# Remodeling an antibody interface against a rust fungus Pol protein

Target sequence: MFNRKARIWSKFQKLMYDDSLKDFIENTQKCLNDISAVGIAVEEDILAFSILTKLPEEFHFLIEKATLNAETQGNPNTILNVLHEAALKEEALSMDNTRSLVIKKDNFP

Starting antibody Fv: VH: EVQLVQSGAEVKKPGSSVKVSCKASGGTFSNFVYNWVRQAPGQGLEWMGGIFALNGTTNYAQKFQGRVTITADESTSTAYMELSSLRSEDTAVYFCARQGQYDPSSLRIWGQGTMVTVSS VL: QSVLTQPPSASGTPGLRVTISCSGSSSNIGSNDVNWYQHLPGTAPKLLIHSDDFRRSGVPDRFSGSKSGTSASLAISGLQSEDEADYYCAAVDSSLGGFVFGGGTKLTVL

Backbone model:
């Protein structure tokens, strides 16, 4: 029987990045808040790794560079803070984000 | 901020063609699929087709196959939709929309729409 | 006729909840993500919900989506007058090889 914890966890697993860091950060934060609120016990490093798997590879390099010397690389809030700073830079320097090459798996549905 | 700006309204006679432009700004044009969706008066949204700007690959709805041609010009960051053999029922607002980069099922950025009126 | 079926109209009372249904098939909603668009006449359509139930940034949390089998639903709680609009469900149809839309639902707030 589907319960509230399972539904909340499944929604987090389904979450994906696409075209907006703002969308991704907001939806990820909501999922993390819901996970905490219903008492799903999960290690922070597992949450952090789950967030990383939802992102394109170019973000993995950015996160690794920003957190290389930090003990908290396995921390979901550290990942979200790095993404938030990138979102702010993207808004301020909109032309810079056009240099990212993003590979589509499928061109059409 | 990414924007799609479309060409202005057109009035056409039956049997002629129309070509609507959709200029993308604030992003890398070639990495995206651009779609065309129309809405006839009093009707719902209807997908017409799309183009992957990088390589020019097109996909057309069967209803429009043979009458619609969708193209892309990277040098001007502009996608085009040309509809030929116009009929009065082709009177509609034509929208361009940019598809999700990783989620091909969503139309995330939309142009303002171009009214095309077909009348004698 | 539209591939996805929506009621042509819906109405709700300010402050209350309204739902808009969307019925499809195994080749569209049953196999693919559902998206919801809000369309105010004279403007561009706006993506509200993608991936069945994720909100677009800037969309109020009183909007929510759900899916069961080949059917989907958009719910609007705390209904406000500015929610009057046309609402469209959409999905990829794997059999037709492209996007399909519902016929749209005109929502009136009374």
């Amino acid at each position: 029987m589907f319960n509230r914890k399972a539904r909340i966890w499944s929604k987090f697993q389904k979450l994906m990045y696409d075209d907006s860091l703002k969308d991704f950060i907001e939806n990820t934060q909501k999922c993390l808040n819901d996970i905490s609120a219903v008492g799903i016990a999960v290690e922070e490093d597992i949450l952090a790794f789950s967030i990383l798997t939802k992102l394109p590879e170019e973000f993995h390099f950015l996160i690794e560079k920003a957190t290389l010397n930090a003990e908290t690389q396995g921390n979901p809030n550290t990942i979200l803070n790095v993404l938030h700073e990138a979102a702010l830079k993207e808004e301020a320097l909109s032309m810079d984000n056009t240099r990212s090459l993003v590979i589509k798996k499928d061109n059409f549905p | 901020e990414v924007q799609l700006v479309q060409s202005g309204a057109e009035v056409k006679k039956p049997g002629s063609s129309v070509k609507v432009s959709c200029k993308a700004s604030g992003g890398t044009f070639s990495n995206f699929v651009y779609n065309w969706v129309r809405q006839a008066p009093g009707q719902g949204l209807e997908w017409m087709g799309g183009i992957f700007a990088l390589n020019g690959t097109t996909n057309y709805a069967q209803k429009f196959q043979g009458r619609v041609t969708i193209t892309a010009d990277e040098s001007t960051s502009t996608a085009y939709m040309e509809l030929s053999s116009l009929r009065s029922e082709d009177t509609a607002v034509y929208f361009c929309a940019r598809q999700g980069q990783y989620d091909p099922s969503s139309l995330r950025i939309w142009g303002q729409g171009t009214m095309v009126t077909v009348s004698s | 006729q539209s591939v996805l079926t929506q009621p042509p109209s819906a109405s709700g009372t300010p402050g209350l909840r309204v739902t808009i249904s969307c019925s499809g098939s195994s080749s569209n909603i049953g196999s693919n993500d559902v998206n919801w668009y809000q369309h105010l006449p004279g403007t561009a359509p706006k993506l509200l919900i993608h991936s069945d139930d994720f909100r677009r940034s800037g969309v109020p949390d009183r909007f929510s989506g759900s899916k069961s089998g080949t059917s989907a639903s958009l719910a609007i709680s705390g209904l406000q007058s500015e929610d009057e609009a046309d609402y469209y469900c959409a999905a990829v149809d794997s059999s037709l090889g492209g996007f399909v839309f519902g016929g749209g639902t005109k929502l009136t707030v009374l």

The target comes from the retrovirus-related Pol polyprotein from transposon TNT 1-94 of Austropuccinia psidii MF-1. Heavy- and light-chain residues carry the prefixes H: and L:, and target residues have none. Numbering is sequential along each chain.

The site centers on an acidic loop. CDR-H3 residues H:101 to H:103 make backbone hydrogen bonds to D18, and H:R108 pairs with D19. Alongside, CDR-L2 lies against helical residues including K11, K14, D23 and N27.

All structures and outcomes here are model predictions, untested by experiment. Each mutant is made from, and compared with, the best design so far, called the template.

## H:Y102R

In CDR-H3, H:Y102 rests against Y17, D18 and P56. Arginine scores about level with it, so the template stays. The new residue keeps the backbone bond to D18, contacts M16 and P56, and hydrogen-bonds to the K54 backbone, apparently an even trade.

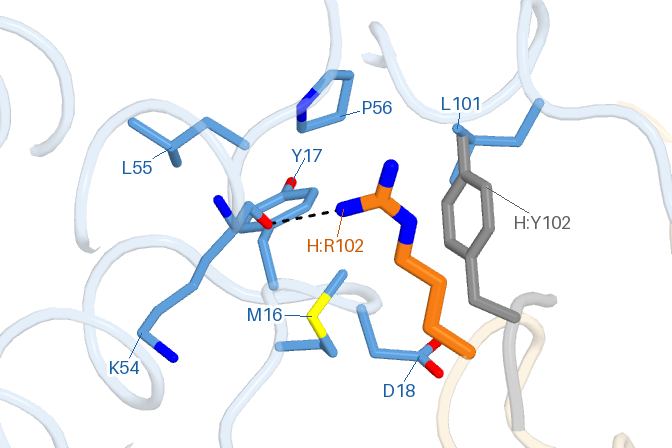
H:Y102R near M16, D18, K54 and P56, with the old side chain gray, the new one orange and target residues blue. Dashes in these pictures mark polar contacts in a single prediction; some don't hold up in repeat predictions, and the text doesn't count them.

## H:T57S and H:Y102R

The same replacement of the tyrosine beside D18 comes with a substitution at H:T57, a CDR-H2 residue without steady target contact. The calculation is again indifferent, and neither is kept. H:S57 remains unengaged. In a shifted pose H:R102 touches M16 but approaches R99, whose like charge may offset any gain.

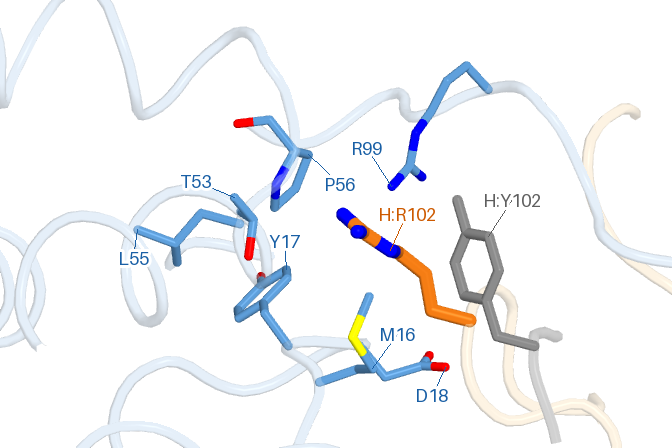
H:Y102R with M16, D18, P56 and R99.

## H:N55E and L:D52E

H:N55 in CDR-H2 has no lasting partner, while L:D52 in CDR-L2 forms a salt bridge with K14. The pair is predicted to stabilize the complex and enters the template. L:E52 keeps the bridge and H:E55 finds no steady contact, so the contacts do not explain the gain.

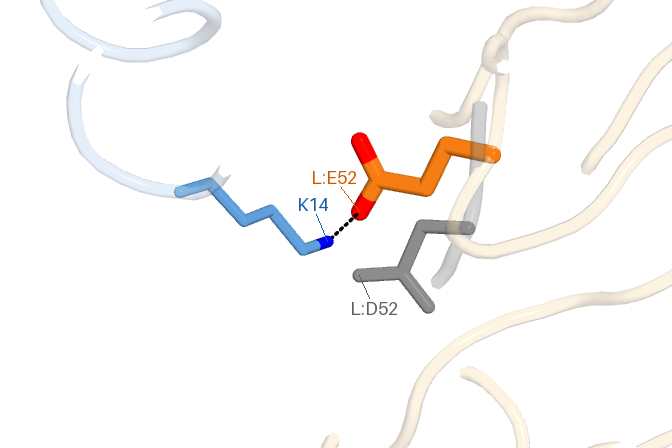
L:D52E beside K14.

## H:F52Y

H:F52 in CDR-H2 leans on F108, near the target's C-terminus. Tyrosine leaves predicted binding essentially unchanged and is not adopted. Its ring also meets F108, and the hydroxyl seems to add nothing in this pose.

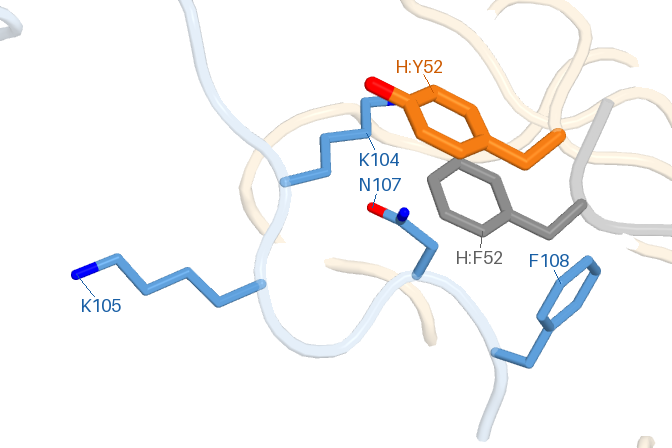
H:F52Y with K104, K105, N107 and F108.

## H:Y102T

In the current template, H:Y102 touches D18, P56 and K104. Threonine is favored by the calculation and carried forward. It retains the backbone bond to D18 and adds hydrogen bonds to D18 and the Y17 backbone. These short-range polar contacts probably outweigh the lost ring packing.

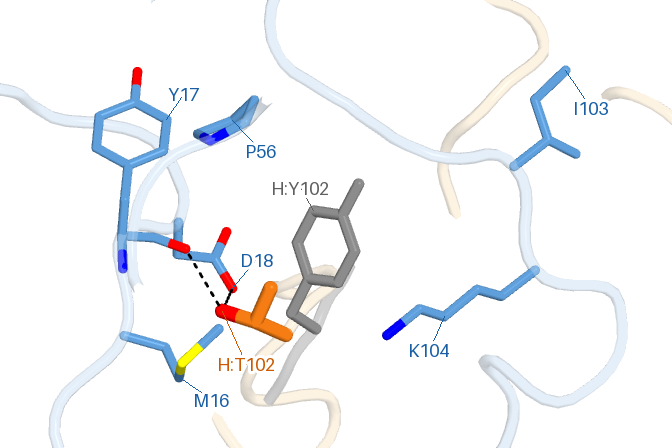
H:Y102T with Y17, D18, P56 and K104.

## L:F54Y

L:F54 in CDR-L2 nestles against K11, L15 and N27. Adding a hydroxyl is predicted to diminish binding sharply, and phenylalanine stays. No reliable pose emerges. One possibility is that the patch around L15 lacks room or a partner for a buried polar group.

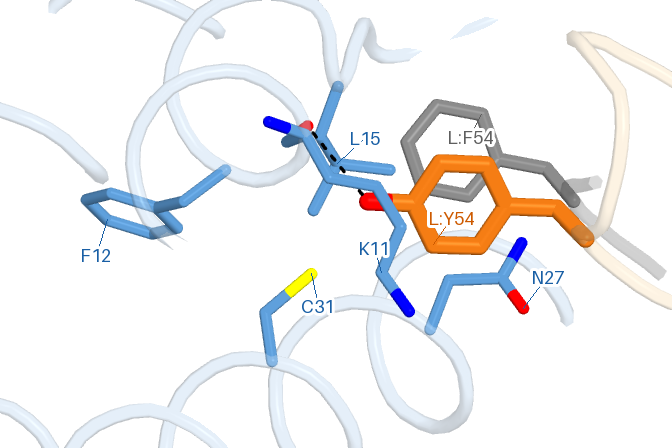
L:F54Y with K11, L15, N27 and C31.

## H:G100N

H:G100 in CDR-H3 only grazes D18. The asparagine mutant scores far below the template and is dropped. It cannot be placed with confidence; glycine may provide the clearance or backbone geometry that lets its neighbors grip D18.

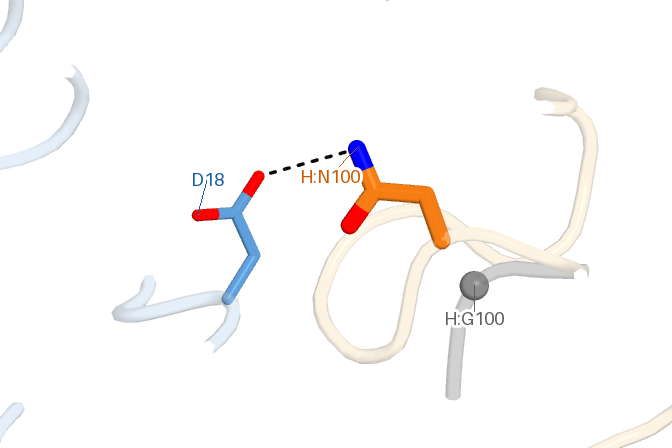
H:G100N beside D18.

## H:L54K and L:D53N

H:L54 in CDR-H2 makes no steady contact, whereas L:D53 in CDR-L2 pairs with K11. This mutant is strongly disfavored by the calculation and discarded. Its pose is uncertain. Neutralizing the aspartate would remove a salt bridge, but the added lysine could also be responsible.

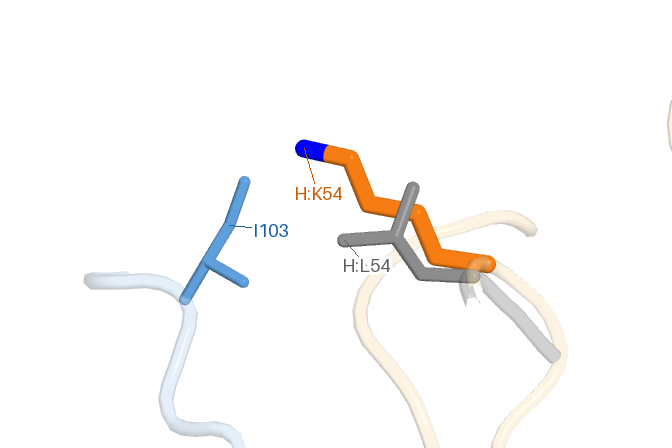
H:L54K near I103, with the mutant laid onto the template's pose.

## H:D103T

H:D103 makes a backbone hydrogen bond to D18, bringing two acidic residues together. Threonine is predicted to boost binding and joins the template. It adds another hydrogen bond to D18 and likely relieves charge repulsion. As the pose shifts, H:R108 gains a salt bridge to D23, while H:V33 and L:F99 lose contact with N107 and P109, respectively.

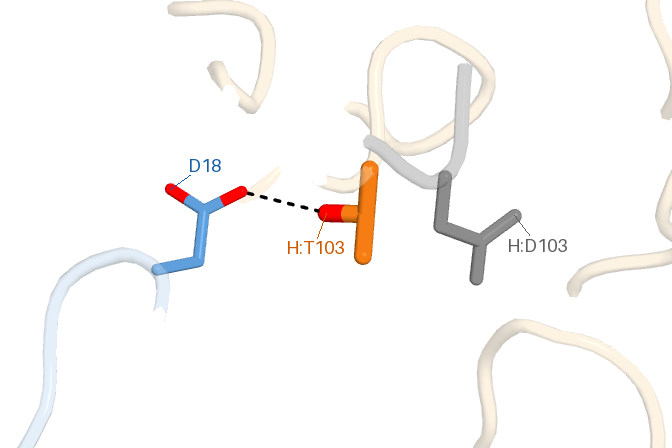
H:D103T beside D18.

## H:F52H, H:T58W, H:T102R and H:T103K

H:F52 now brushes S100 and V102, H:T58 has no steady partner, and both CDR-H3 threonines hydrogen-bond to D18. Together the substitutions score below the template, which stands.

In a shifted pose, H:H52 skims V102, H:W58 stays unengaged and H:R102 lies against M16 and D18. Both threonine side-chain bonds to D18 disappear, as do the bridges from L:D33 to K14 and L:D53 to K11. These losses plausibly account for the decline, though no single substitution can be blamed.

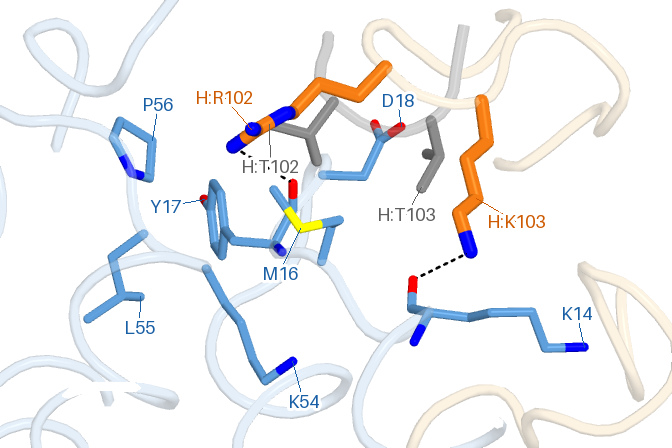
H:T102R and H:T103K with M16, Y17, D18 and P56.

## H:V33T, H:F52Y, H:Q101R and H:T102R

H:V33 in CDR-H1 lacks steady contact, and H:F52 just reaches S100 and V102. H:Q101 touches N97 and bonds to D18, while H:T102 bonds to Y17 and D18. The combination is predicted to stabilize the complex and becomes the template.

The pose shifts, and the heavy chain engages the target's C-terminal tail. Both arginines form salt bridges with D96 and hydrogen bonds with T98 while keeping their backbone bonds to D18. H:T33 bonds to S100 and the L101 backbone, and H:Y52 to the S100 backbone. Nearby, H:E55 now pairs with R99. Tyrosine at H:52 and arginine at H:102 make little difference alone in earlier templates, so the substitutions may work cooperatively.

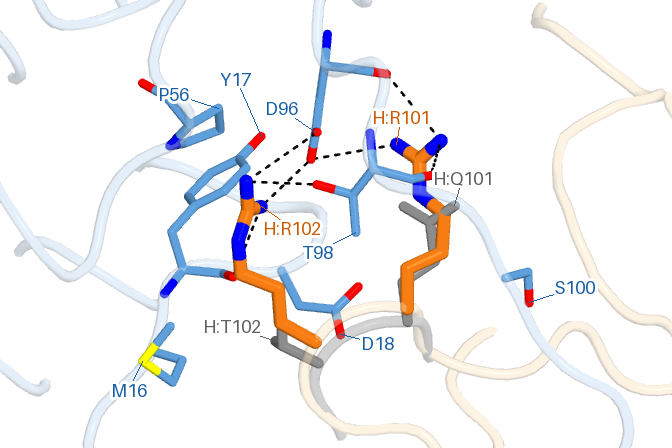
H:Q101R and H:T102R with Y17, D18, D96, T98 and S100.

## H:G50E, H:L54Y, H:Q99W and H:R101E

H:G50 and H:L54 lightly touch V102 and R99, respectively. H:Q99 bonds to the L101 backbone and contacts I103, and H:R101 pairs with D96. Replacing all four is predicted to destabilize the complex severely, so none is retained. No dependable pose results, but charge reversal beside D96 and crowding along the tail are plausible causes.

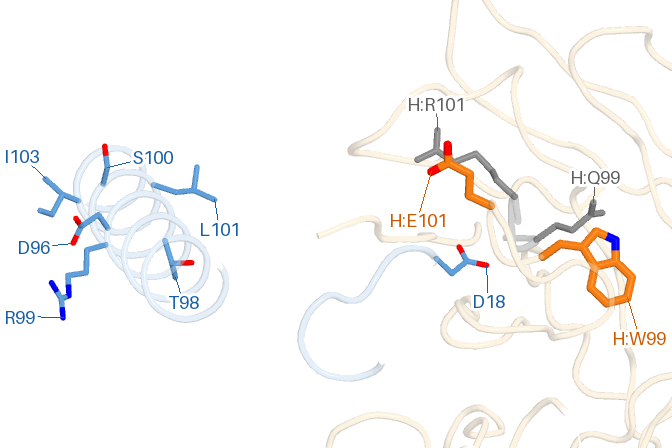
H:R101E and H:Q99W with D18, D96, L101 and I103.

## H:F32M, H:T33Q, L:N32D and L:F54R

H:F32 grazes S100, H:T33 holds S100 through V102, L:N32 meets F108, and L:F54 covers K11, K14, L15 and N27. The mutant scores far below the template and is set aside.

It docks differently: H:M32 brushes S20 and D23, H:Q33 contacts T98 and V102, and L:D32 pairs with K105. L:R54 has no steady partner, suggesting that the new contacts cannot replace the lost aromatic packing.

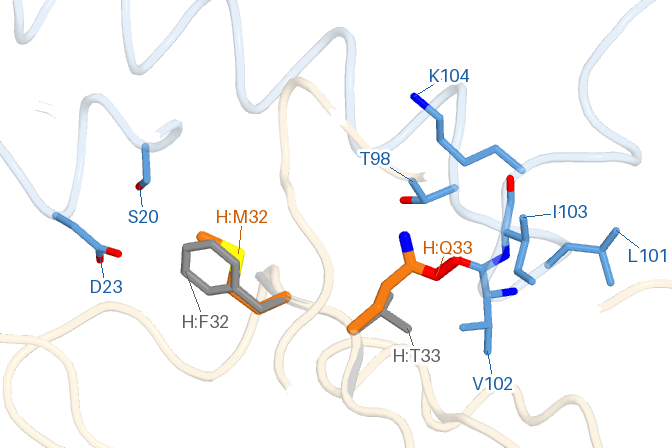
H:T33Q and H:F32M with S20, D23, T98 and V102, the template laid onto the new pose.

## H:N31K, L:S51T, L:F54W and L:F99V

H:N31 bonds to the T98 backbone, L:S51 skims K14, L:F54 occupies the L15 patch, and L:F99 in CDR-L3 rests on I103. This set is heavily disfavored by the calculation, leaving the template unchanged. With no trustworthy pose, the cause is conjecture: tryptophan may be too large for its site, or valine too small to reach I103.

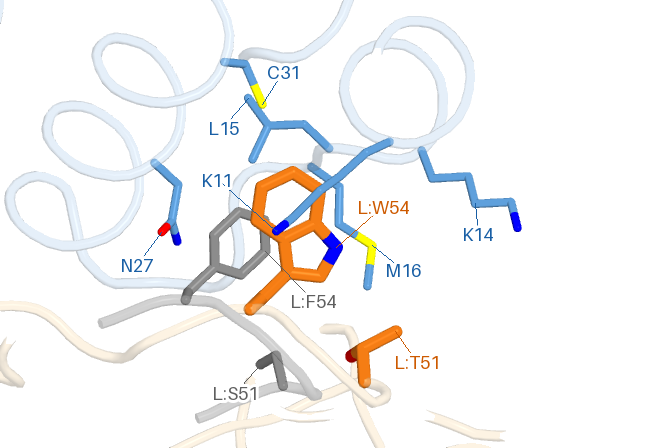
L:F54W and L:S51T with K11, K14, L15 and N27.

## H:T33E and L:V92F

H:T33 hydrogen-bonds to S100 and L101, and L:V92 in CDR-L3 sits against I103 and F108. The substitutions are predicted to diminish binding greatly and are not kept. The model finds no convincing arrangement. Both side chains grow, and either might displace the tail.

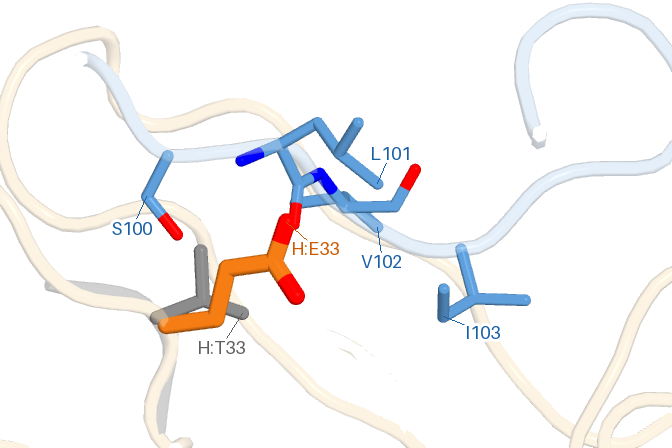
H:T33E near S100 through I103, with the mutant laid onto the template's pose.

## H:Y52D, H:Q99Y, L:D33E and L:F54W

H:Y52 and H:Q99 bond to the tail backbone, L:D33 in CDR-L1 pairs with K14, and L:F54 lies over L15. This mutant scores far below the template and is rejected. Its placement is unresolved; disrupted tail hydrogen bonds and a bulkier ring at L:54 could both contribute.

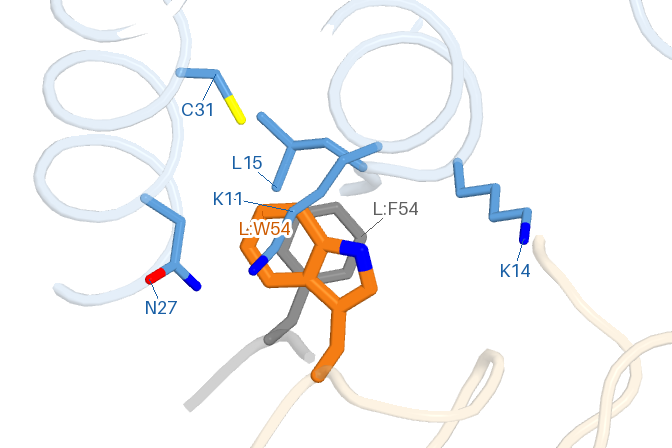
L:F54W with K11, K14, L15, N27 and C31.

## The resulting design and what the target favors

The best design overall is: VH: EVQLVQSGAEVKKPGSSVKVSCKASGGTFSNFTYNWVRQAPGQGLEWMGGIYALEGTTNYAQKFQGRVTITADESTSTAYMELSSLRSEDTAVYFCARQGRRTPSSLRIWGQGTMVTVSS VL: QSVLTQPPSASGTPGLRVTISCSGSSSNIGSNDVNWYQHLPGTAPKLLIHSEDFRRSGVPDRFSGSKSGTSASLAISGLQSEDEADYYCAAVDSSLGGFVFGGGTKLTVL

It carries H:V33T, H:F52Y, H:N55E, H:Q101R, H:Y102R, H:D103T and L:D52E. It scores far above the starting antibody, with a confidently predicted interface.

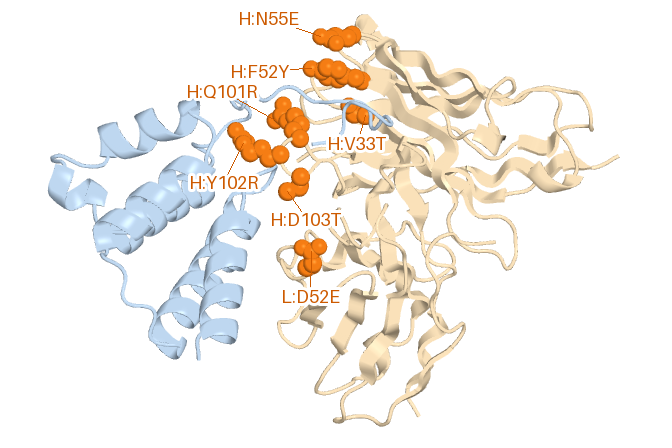
The final complex, with the target pale blue, the antibody pale orange and side chains that differ from the start as orange spheres.

At the acidic loop, the predictions favor a CDR-H3 that grips D18 through its backbone, with glycine at H:100, threonine rather than aspartate at H:103, and H:R108 pairing with the carboxylates. Along the tail, they favor a combination: arginines at H:101 and H:102 for D96, and hydroxyl-bearing residues at H:33 and H:52 for S100. Hydrophobic L:V92 and L:F99 cover I103. On the helical face, they favor acids at L:33, L:52 and L:53 for K11 and K14, and phenylalanine at L:54.

The clearest things to avoid are tyrosine at L:54 and asparagine at H:100, each predicted to be very costly alone. Every mutant that replaces L:F54 fares badly. An acid at H:101 and larger residues at H:33, H:99 or L:92 also look unfavorable, though that evidence comes only from combined substitutions.